# Side-chain changes in a nanobody directed at RsmD

A loop tyrosine, next to a lysine, marks the nanobody's site on the target, the 16S rRNA (guanine(966)-N(2))-methyltransferase RsmD from Bacteroidota. All structures and changes in binding described here are computed, not measured.

Target sequence: MRIISGQYKGKKIPVPPHFRARPTTDFAREALFNILTNHFNFRGVKVLDLFSGTGSIGYEFASRGAVKIDMIEIDKGYTDFIKKTAERLGFEQINVYHHDVFKLIPRLKDKYDIIFADPPYDLGRIPEIPGLIFNNNLPEKYGWFILEHGKNYDFSGYTHFKELRKYGSVHFSVFVLTPRSPLSRERGGLRG

Starting nanobody: QVQLVESGGGLVQPGGSLRLSCAASGFILRDANTNWVRQPPGKGLEWVSGIYRFIIEPTYADSVEGRFTIIRDNDKKMVYLQMTSLKTEDTAVYYCAREDDDSPSPSEYRLLVEGQGTQVTVSS

Co-folded model of the target and the binder:
């Protein structure tokens, strides 16, 4: 894999050939960061990366100036690879958790500006993930949760759903706490 | 001591332009969500525009979108509101306001008006 932008732009990270999880393609990673780059200034953001695999998304955030990147992955081989890669590249802001996403999320106490999840497409529990994120208060006030999925899922009826972005067979559903539009500034007081 | 001091108001004709300034002190402007709000004559406060810590695109009320531009200069500790194509309904006292970080709920959004404001009058 290769880092696309930021401090380590163009850096190649060799991936062990025996890894079995679906790697995030350069195409999918580029598409995700095109969505995020149009909305976020990455310097100083806190990131939660779920189902991290080889860690390609987390390394990209680290290269772009995120200050905290918590990565959750159930495969020991992948978490060991991420730890070694982060150490070699000096990414001190990367924290790797060898854990089940569904068991660890209820125990997290931080809030995040960007939460990304790329679950296996055949995972039967994908529909539970948005509720898990928001019921455990993980998003910051203006934060985004982005869920990568195939075309067979439709999240448009979910409470926090904002939009769907399609890139061929790769779909991203975006979820927010507060709808972001000039017409939808919802609650709050002006104090004078 | 947190302070926000508005200036740059005045009398302009319809279709004219004006730039409001907000001098910030007592906090790190780069780390704050900052907004312009206005109070038209005989009315309550209404939100005009916002610029945010991690969000690239500023936001605007429908009534001003395309005519007003919010600008943040972190080095000078200034927020500006560049107003063009002014209308009589833009007549108001304009305040800059920071977002209340103690908002406990995702549906709750509070702005702190801490300055005296600056009067904008759009009249023939």
């Amino acid at each position: 894999m290769r880092i696309i932008s930021g401090q380590y732009k163009g850096k190649k990270i060799p991936v062990p050939p025996h890894f079995r999880a679906r790697p995030t393609t350069d195409f999918a990673r580029e598409a995700l960061f095109n969505i995020l780059t149009n909305h976020f200034n990455f310097r100083g953001v806190k990131v939660l990366d779920l189902f991290s695999g080889t860690g390609s998304i987390g390394y990209e955030f680290a290269s772009r100036g995120a200050v905290k990147i918590d990565m959750i992955e159930i495969d020991k081989g992948y978490t060991d690879f991420i730890k070694k890669t982060a150490e070699r590249l000096g990414f001190e802001q990367i924290n790797v958790y060898h854990h089940d996403v569904f068991k660890l999320i209820p125990r997290l106490k931080d809030k995040y500006d960007i939460i990304f999840a790329d679950p296996p497409y055949d995972l039967g529990r994908i529909p539970e993930i948005p509720g898990l994120i928001f019921n455990n208060n993980l998003p910051e006030k203006y934060g985004w949760f982005i869920l990568e999925h195939g075309k067979n899922y439709d999240f448009s009826g979910y409470t926090h759903f904002k939009e769907l972005r399609k890139y061929g067979s790769v779909h991203f559903s975006v979820f927010v706490l507060t709808p972001r539009s000039p017409l939808s500034r919802e609650r709050g007081g002006l104090r004078g | 001591q947190v302070q926000l001091v508005e200036s740059g108001g005045g009398l302009v004709q319809p279709g004219g332009s004006l730039r409001l300034s907000c001098a910030a002190s007592g906090f790190i402007l780069r780390d704050a969500n900052t907004n312009w709000v206005r109070q038209p004559p005989g009315k309550g406060l209404e939100w005009v525009s916002g610029i945010y810590r991690f969000i690239i695109e500023p936001t605007y009320a429908d009534s001003v979108e395309g005519r007003f531009t919010i600008i943040r200069d972190n080095d000078k500790k200034m927020v500006y509101l560049q107003m063009t194509s002014l209308k009589t309904e833009d007549t108001a006292v304009y305040y800059c306001a920071r977002e209340d970080d103690d908002s406990p709920s995702p549906s709750e959004y509070r702005l702190l008006v801490e300055g005296q404001g600056t009067q904008v009058t759009v009249s023939s």

Numbering is sequential along each chain and follows no antibody scheme. Initially, binder Tyr52, Glu99 and Tyr109 surround that tyrosine, target Tyr142, while binder residues 54 to 56 lie along the target segment from His39 to Val45. Each round changes the current lead, the best binder so far, and is compared with it.

## Ile55 to Trp

If Ile55 is changed to Trp, binding is predicted to be far poorer. Isoleucine rests against target His39 and Phe40, whereas the tryptophan variant cannot be placed reliably. The indole may be too large for this space.

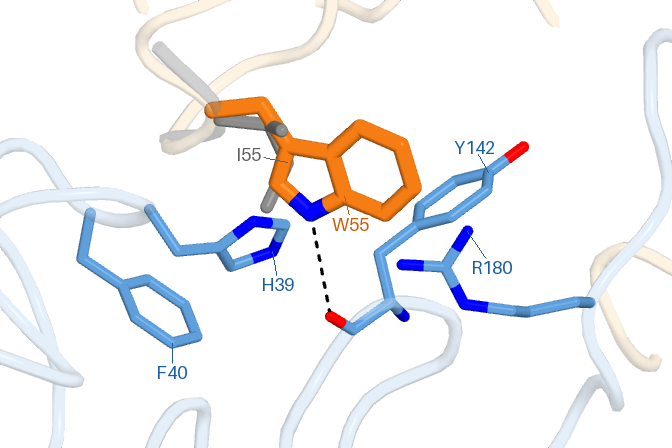
Ile55 to Trp, with the old side chain gray, the new one orange, and target His39, Phe40, Tyr142 and Arg180 blue. These views use one predicted model apiece and draw its polar contacts as dashes; the discussion ignores those that don't recur across predictions.

## Tyr109 to Val

If the binder takes on Tyr109 to Val, its engagement is expected to be enhanced. Tyrosine lies against target Lys141, Tyr142 and Arg185 and hydrogen-bonds to Arg185 and, through the backbone, Gly189. Valine only grazes target Lys141, Tyr142 and Pro182, so the contacts do not explain the gain. This variant becomes the current lead.

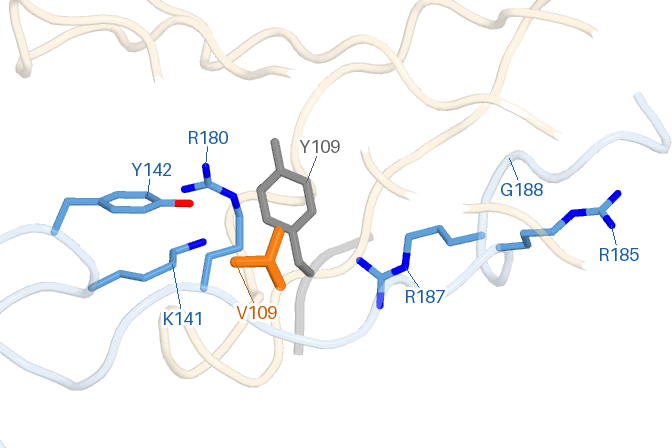
Tyr109 to Val, with target Lys141, Tyr142, Arg180 and Arg185.

## Ser103 to Asn

In the model, Ser103 to Asn appears to compromise binding. Serine brushes target Lys141, while asparagine finds no lasting partner. Binder Pro106 also loses its contact with that lysine, so the cost may be indirect.

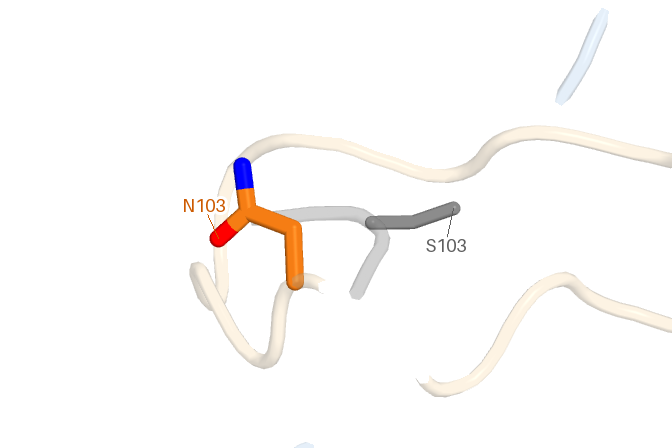
Ser103 to Asn, with the old binder laid onto the new pose and no target residue near enough to draw.

## Phe54 to Asp

Phe54 to Asp gives a far poorer predicted binder than the current lead. Phenylalanine sits against target Gly44, Val45 and Asp113, its backbone hydrogen-bonded to that of Asn41. Aspartate yields no dependable binding geometry, plausibly because it removes the ring and brings negative charge toward target Asp113.

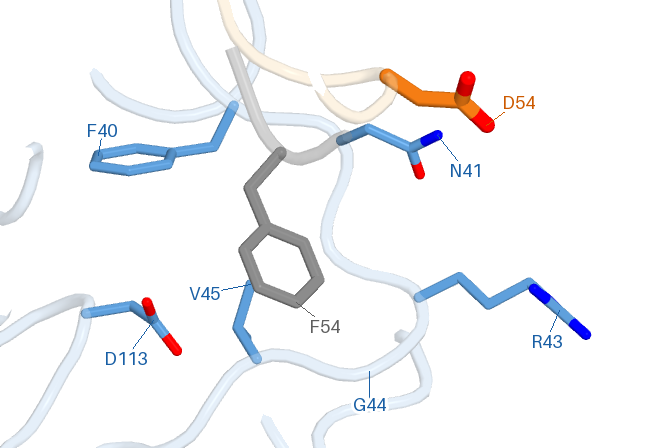
Phe54 to Asp, laid onto the earlier pose, with target Asn41, Gly44, Val45 and Asp113.

## Phe54 to Ile

If Phe54 is changed to Ile, binding is predicted to be poorer. Isoleucine keeps the backbone bond to target Asn41 and meets Val45 and Asp113, but exchanges Gly44 for Phe40 as the binder shifts. New contacts, including a salt bridge from binder Arg53 to target Asp113, do not compensate. A flat ring may fit better than a branched chain.

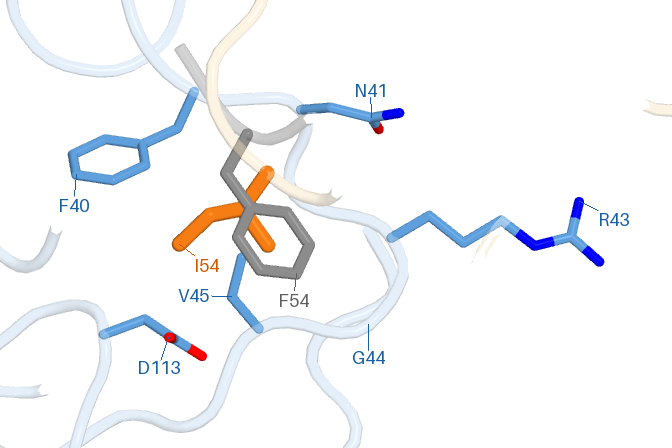
Phe54 to Ile, with target Phe40, Asn41, Gly44, Val45 and Asp113.

## Pro106 to Tyr

If the binder takes on Pro106 to Tyr, its engagement is expected to be impaired. Proline contacts target Lys141 and Leu177 and shares a backbone hydrogen bond with Ser181. Tyrosine meets target Asn137 and Leu177 in an altered pose that lacks this bond. Proline's constrained ring may help shape the loop.

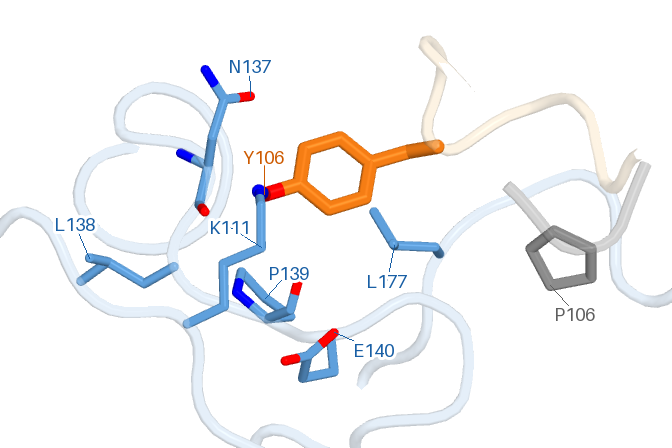
Pro106 to Tyr, with the old binder laid onto the new pose beside target Asn137 and Leu177.

## Ile55 to His

By the calculation, Ile55 to His appears to compromise binding severely. In the current lead, isoleucine nestles against target His39 and Tyr142; with histidine, no credible complex emerges. A polar ring seems no more suitable here than the larger indole.

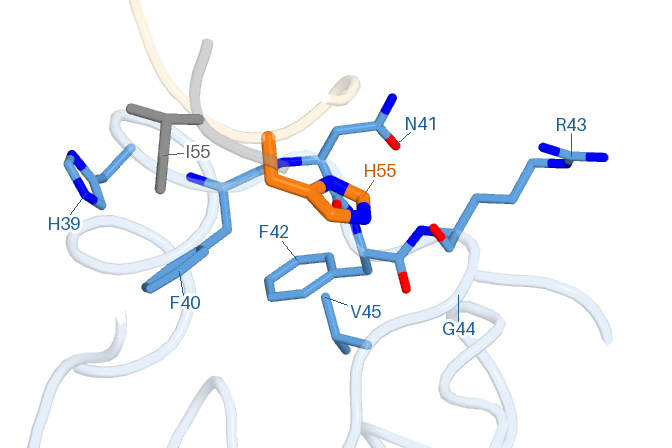
Ile55 to His, laid onto the earlier pose, with target His39, Phe40 and Asn41.

## Ser103 to Tyr and Pro106 to Ile

Ser103 to Tyr with Pro106 to Ile gives a poorer predicted binder. Tyrosine trades a faint contact with target Lys141 for a hydrogen bond to Arg191. Isoleucine retains target Leu177 but loses Lys141 and the Ser181 backbone bond. The binder moves and gains contacts elsewhere. Losing proline may again matter, although this round cannot separate the two changes.

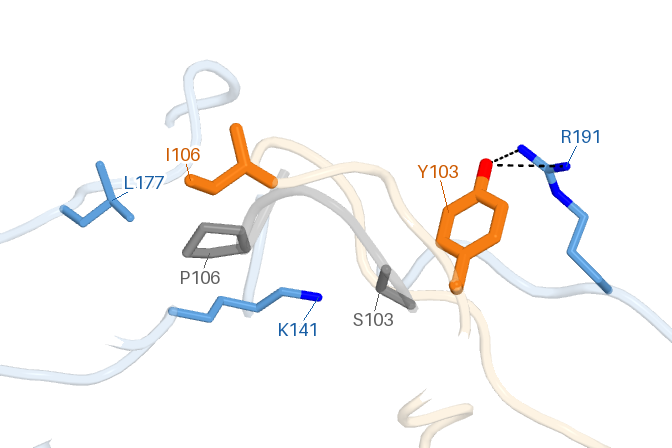
Ser103 to Tyr and Pro106 to Ile, with the old binder laid onto the new pose beside target Lys141, Leu177 and Arg191.

## Arg53 to Ser and Asp100 to Glu

If Arg53 becomes Ser and Asp100 becomes Glu, binding is predicted to be far poorer. Before and after, both positions only skim the target, near Asn41 and Lys141 respectively. Binder Phe54 loses contact with target Asp113, while binder Pro106 gains target Thr178. These small differences do not explain so large a drop, and neither change can be singled out.

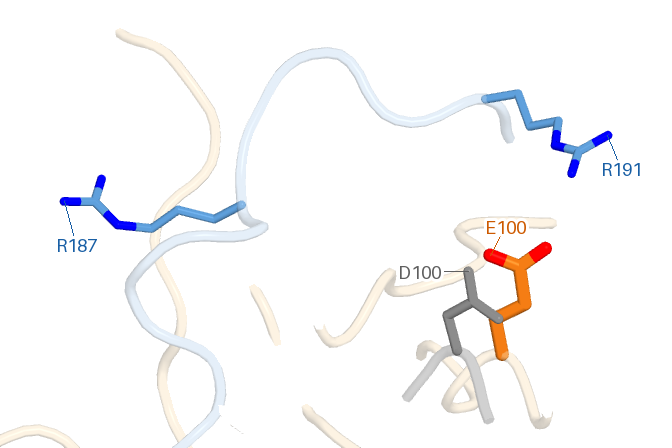
Asp100 to Glu, with target Arg187 and Arg191.

## Ser105 to Asp

If the binder takes on Ser105 to Asp, its engagement is expected to be enhanced. Serine lightly touches target Lys141, and aspartate has no persistent partner. That lysine, however, leaves binder Pro106 and gains a hydrogen bond to the backbone of binder Glu108, suggesting an indirect benefit through the loop. Asp105 joins Val109 in the current lead.

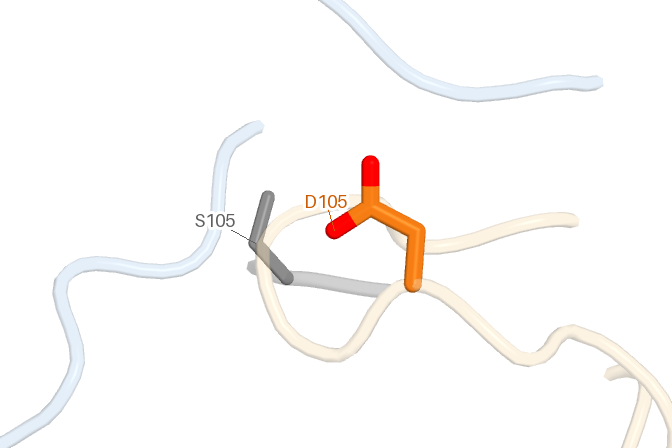
Ser105 to Asp, with the old binder laid onto the new pose and no target residue near enough to draw.

## Glu99 to Trp

In the model, Glu99 to Trp appears to compromise binding severely. Glutamate forms a salt bridge with target Lys141 and both touches and hydrogen-bonds to Tyr142. The tryptophan variant has no reliable placement, probably because a bulky, neutral ring cannot reproduce the carboxylate's pairing.

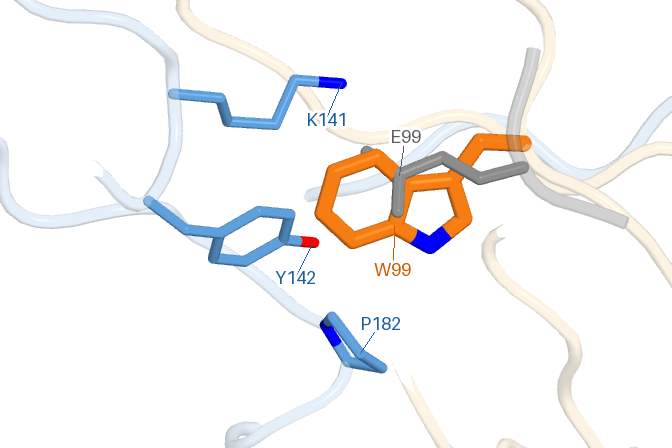
Glu99 to Trp, laid onto the earlier pose, with target Lys141, Tyr142 and Pro182.

## Asn33 to Leu and Tyr52 to Val

Asn33 to Leu with Tyr52 to Val gives a far poorer predicted binder. Binder Tyr52 presses against target Tyr142, which binder Asn33 only just reaches, and the variant does not dock convincingly. Lost aromatic packing is a plausible cause, but either change could contribute.

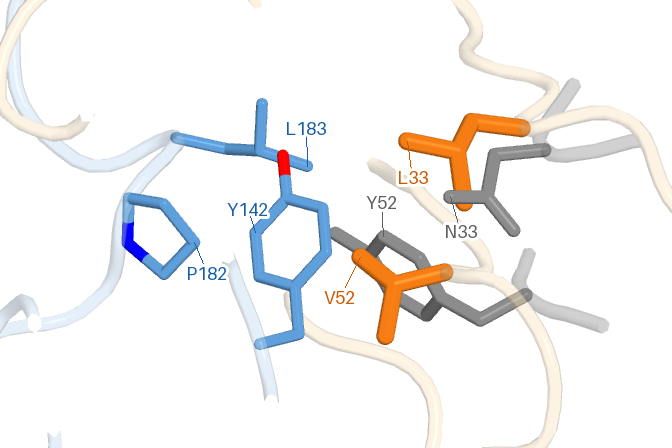
Asn33 to Leu and Tyr52 to Val, with target Tyr142, Pro182 and Leu183.

## Tyr52 to Thr

If Tyr52 alone is changed to Thr, binding is predicted to be far poorer. The pose again becomes uncertain, this time with binder Asn33 intact. Threonine and valine are both short and branched, and probably neither can replace a ring against target Tyr142.

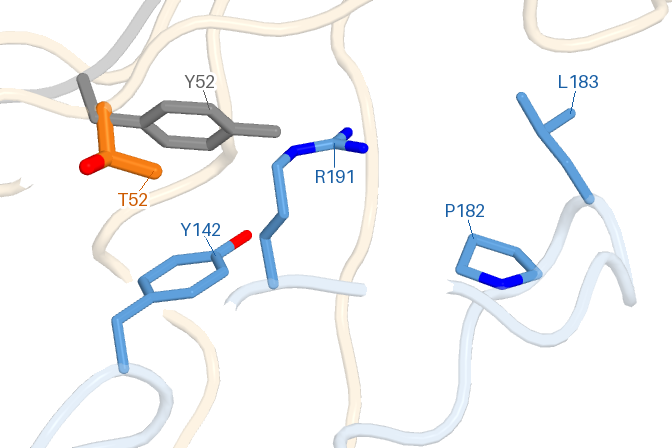
Tyr52 to Thr, with target Tyr142, Pro182, Leu183 and Arg191.

## Ser103 to Asn and Ser107 to Val

If the binder takes on Ser103 to Asn and Ser107 to Val, its engagement is expected to be enhanced. Valine keeps serine's backbone bond to target Arg180 and adds packing against Leu177, Thr178 and Arg180. Position 103 goes from no stable contact to grazing target Lys141. As the pose adjusts, binder Asp105 forms a salt bridge with target Arg180, and binder Val109 a backbone bond with target Leu183, while binder Pro106 leaves target Leu177.

Valine's nonpolar surface is the likelier contributor, since Asn103 alone was unfavorable in an earlier lead, but valine is not tested separately. Both changes are carried forward.

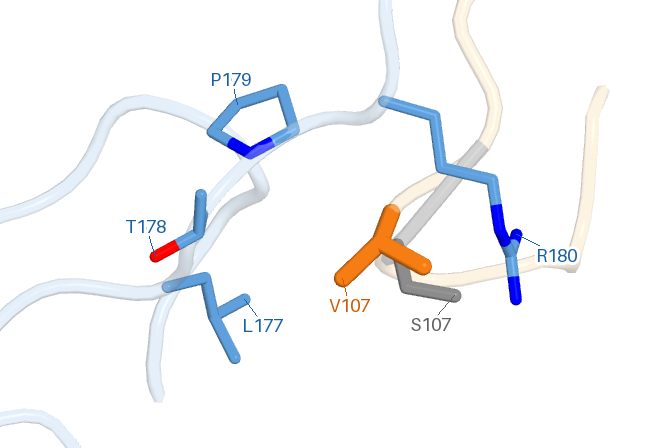
Ser107 to Val, with target Leu177, Thr178, Pro179 and Arg180.

## Asp105 to Arg

By the calculation, Asp105 to Arg appears to compromise binding severely. The salt bridge to target Arg180 disappears, and the new side chain finds no regular partner. The binder shifts, shedding contacts with target Thr178, Pro182 and Ser184. Reversing the charge probably turns attraction into repulsion.

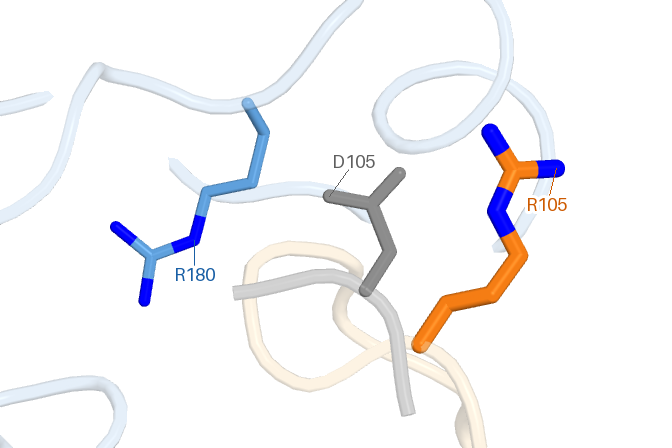
Asp105 to Arg, with target Arg180.

## Val107 to Tyr and Leu112 to Asp

Val107 to Tyr with Leu112 to Asp gives a poorer predicted binder. Tyrosine retains target Leu177 and the Arg180 backbone bond but loses the packing against Thr178 and Arg180. Aspartate gives up leucine's contact with target Arg187 and scarcely reaches Arg191, and the pose moves. Either loss of packing could be responsible.

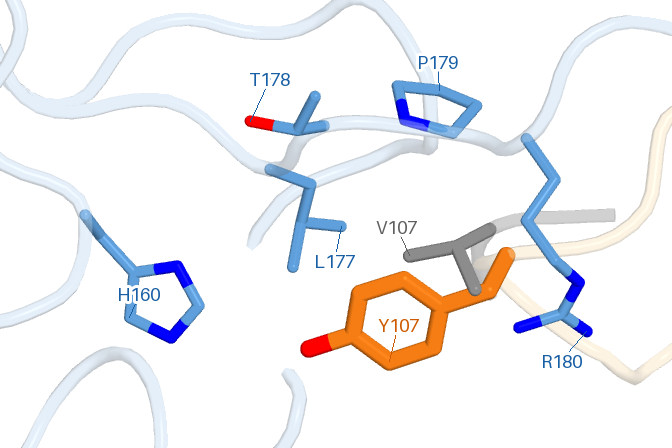
Val107 to Tyr, with target Leu177, Thr178, Pro179 and Arg180.

## Phe54 to Lys

If Phe54 is changed to Lys, binding is predicted to be poorer. Lysine keeps phenylalanine's partners and adds a salt bridge to target Asp113 and a hydrogen bond to the Gly44 backbone. Elsewhere, packing against target Thr178, Ser184 and Arg185 is lost. Complementary charge apparently does not make up for the ring.

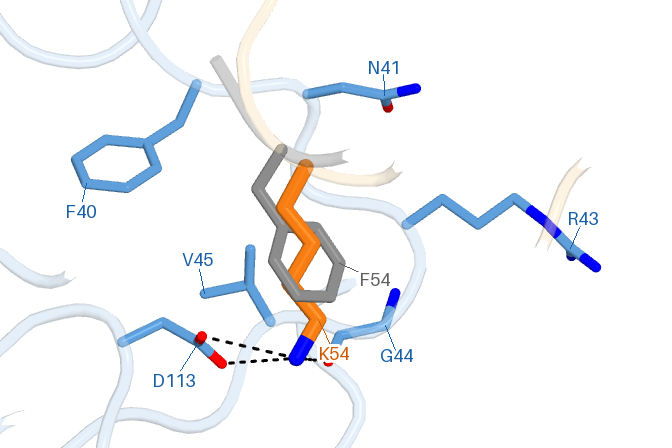
Phe54 to Lys, with target Asn41, Gly44, Val45 and Asp113.

## Ile55 to Val

If the binder takes on Ile55 to Val, its engagement is expected to be greatly impaired. One carbon smaller, valine hardly reaches target His39 and Tyr142, against which isoleucine sits firmly. The binder shifts, and its Val109 loses the backbone bond to target Leu183. Together with tryptophan and histidine, this suggests a strict requirement for size and shape.

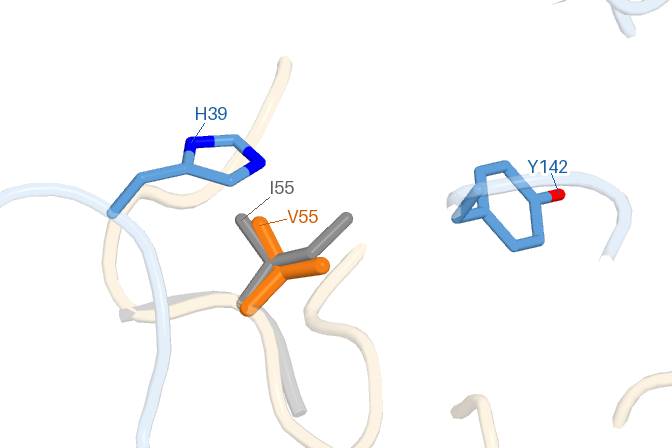
Ile55 to Val, with target His39 and Tyr142.

## The final design and what the target favors

The best design carries Ser103 to Asn, Ser105 to Asp, Ser107 to Val and Tyr109 to Val. It is predicted to bind far better than the start, and its interface is modelled with confidence.

Final nanobody: QVQLVESGGGLVQPGGSLRLSCAASGFILRDANTNWVRQPPGKGLEWVSGIYRFIIEPTYADSVEGRFTIIRDNDKKMVYLQMTSLKTEDTAVYYCAREDDDNPDPVEVRLLVEGQGTQVTVSS

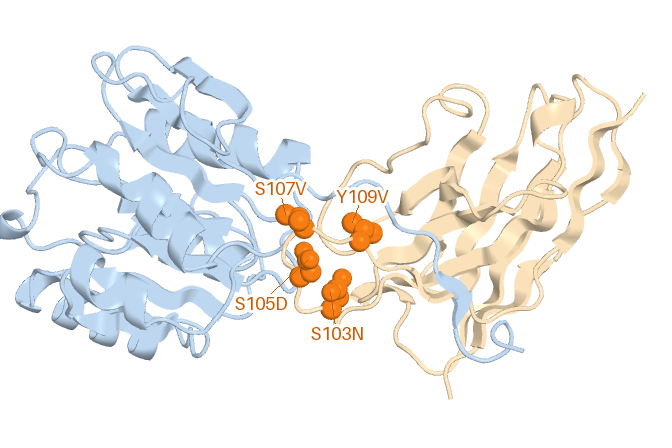
The final complex, with the target pale blue, the binder pale orange and side chains that differ from the start as orange spheres.

Around target Lys141 and Tyr142, the predictions favor an aromatic ring at binder position 52 and a carboxylate at 99. Against target His39 and Tyr142 they favor isoleucine at binder position 55, and against target Gly44, Val45 and Asp113, phenylalanine at 54. Backbone bonds from binder Phe54 and Ile56 to target Asn41 and His39 align this loop.

Along target Leu177 to Arg187, the favored design has an acid at binder position 105 to pair with target Arg180, and compact valines at 107 and 109. Its Val107, Val109 and Val113 all bond to the target backbone, and its Leu112 rests on target Arg187. Support for binder Val107 and Leu112 comes only from paired changes.

The predictions disfavor resizing binder Ile55, removing the rings at 52 or 54, placing an acid near target Asp113, replacing binder Pro106 with a larger residue, and putting tryptophan at 99 or positive charge at 105. An added salt bridge or hydrogen bond is not enough by itself, as several variants that gain one are still predicted to bind less well.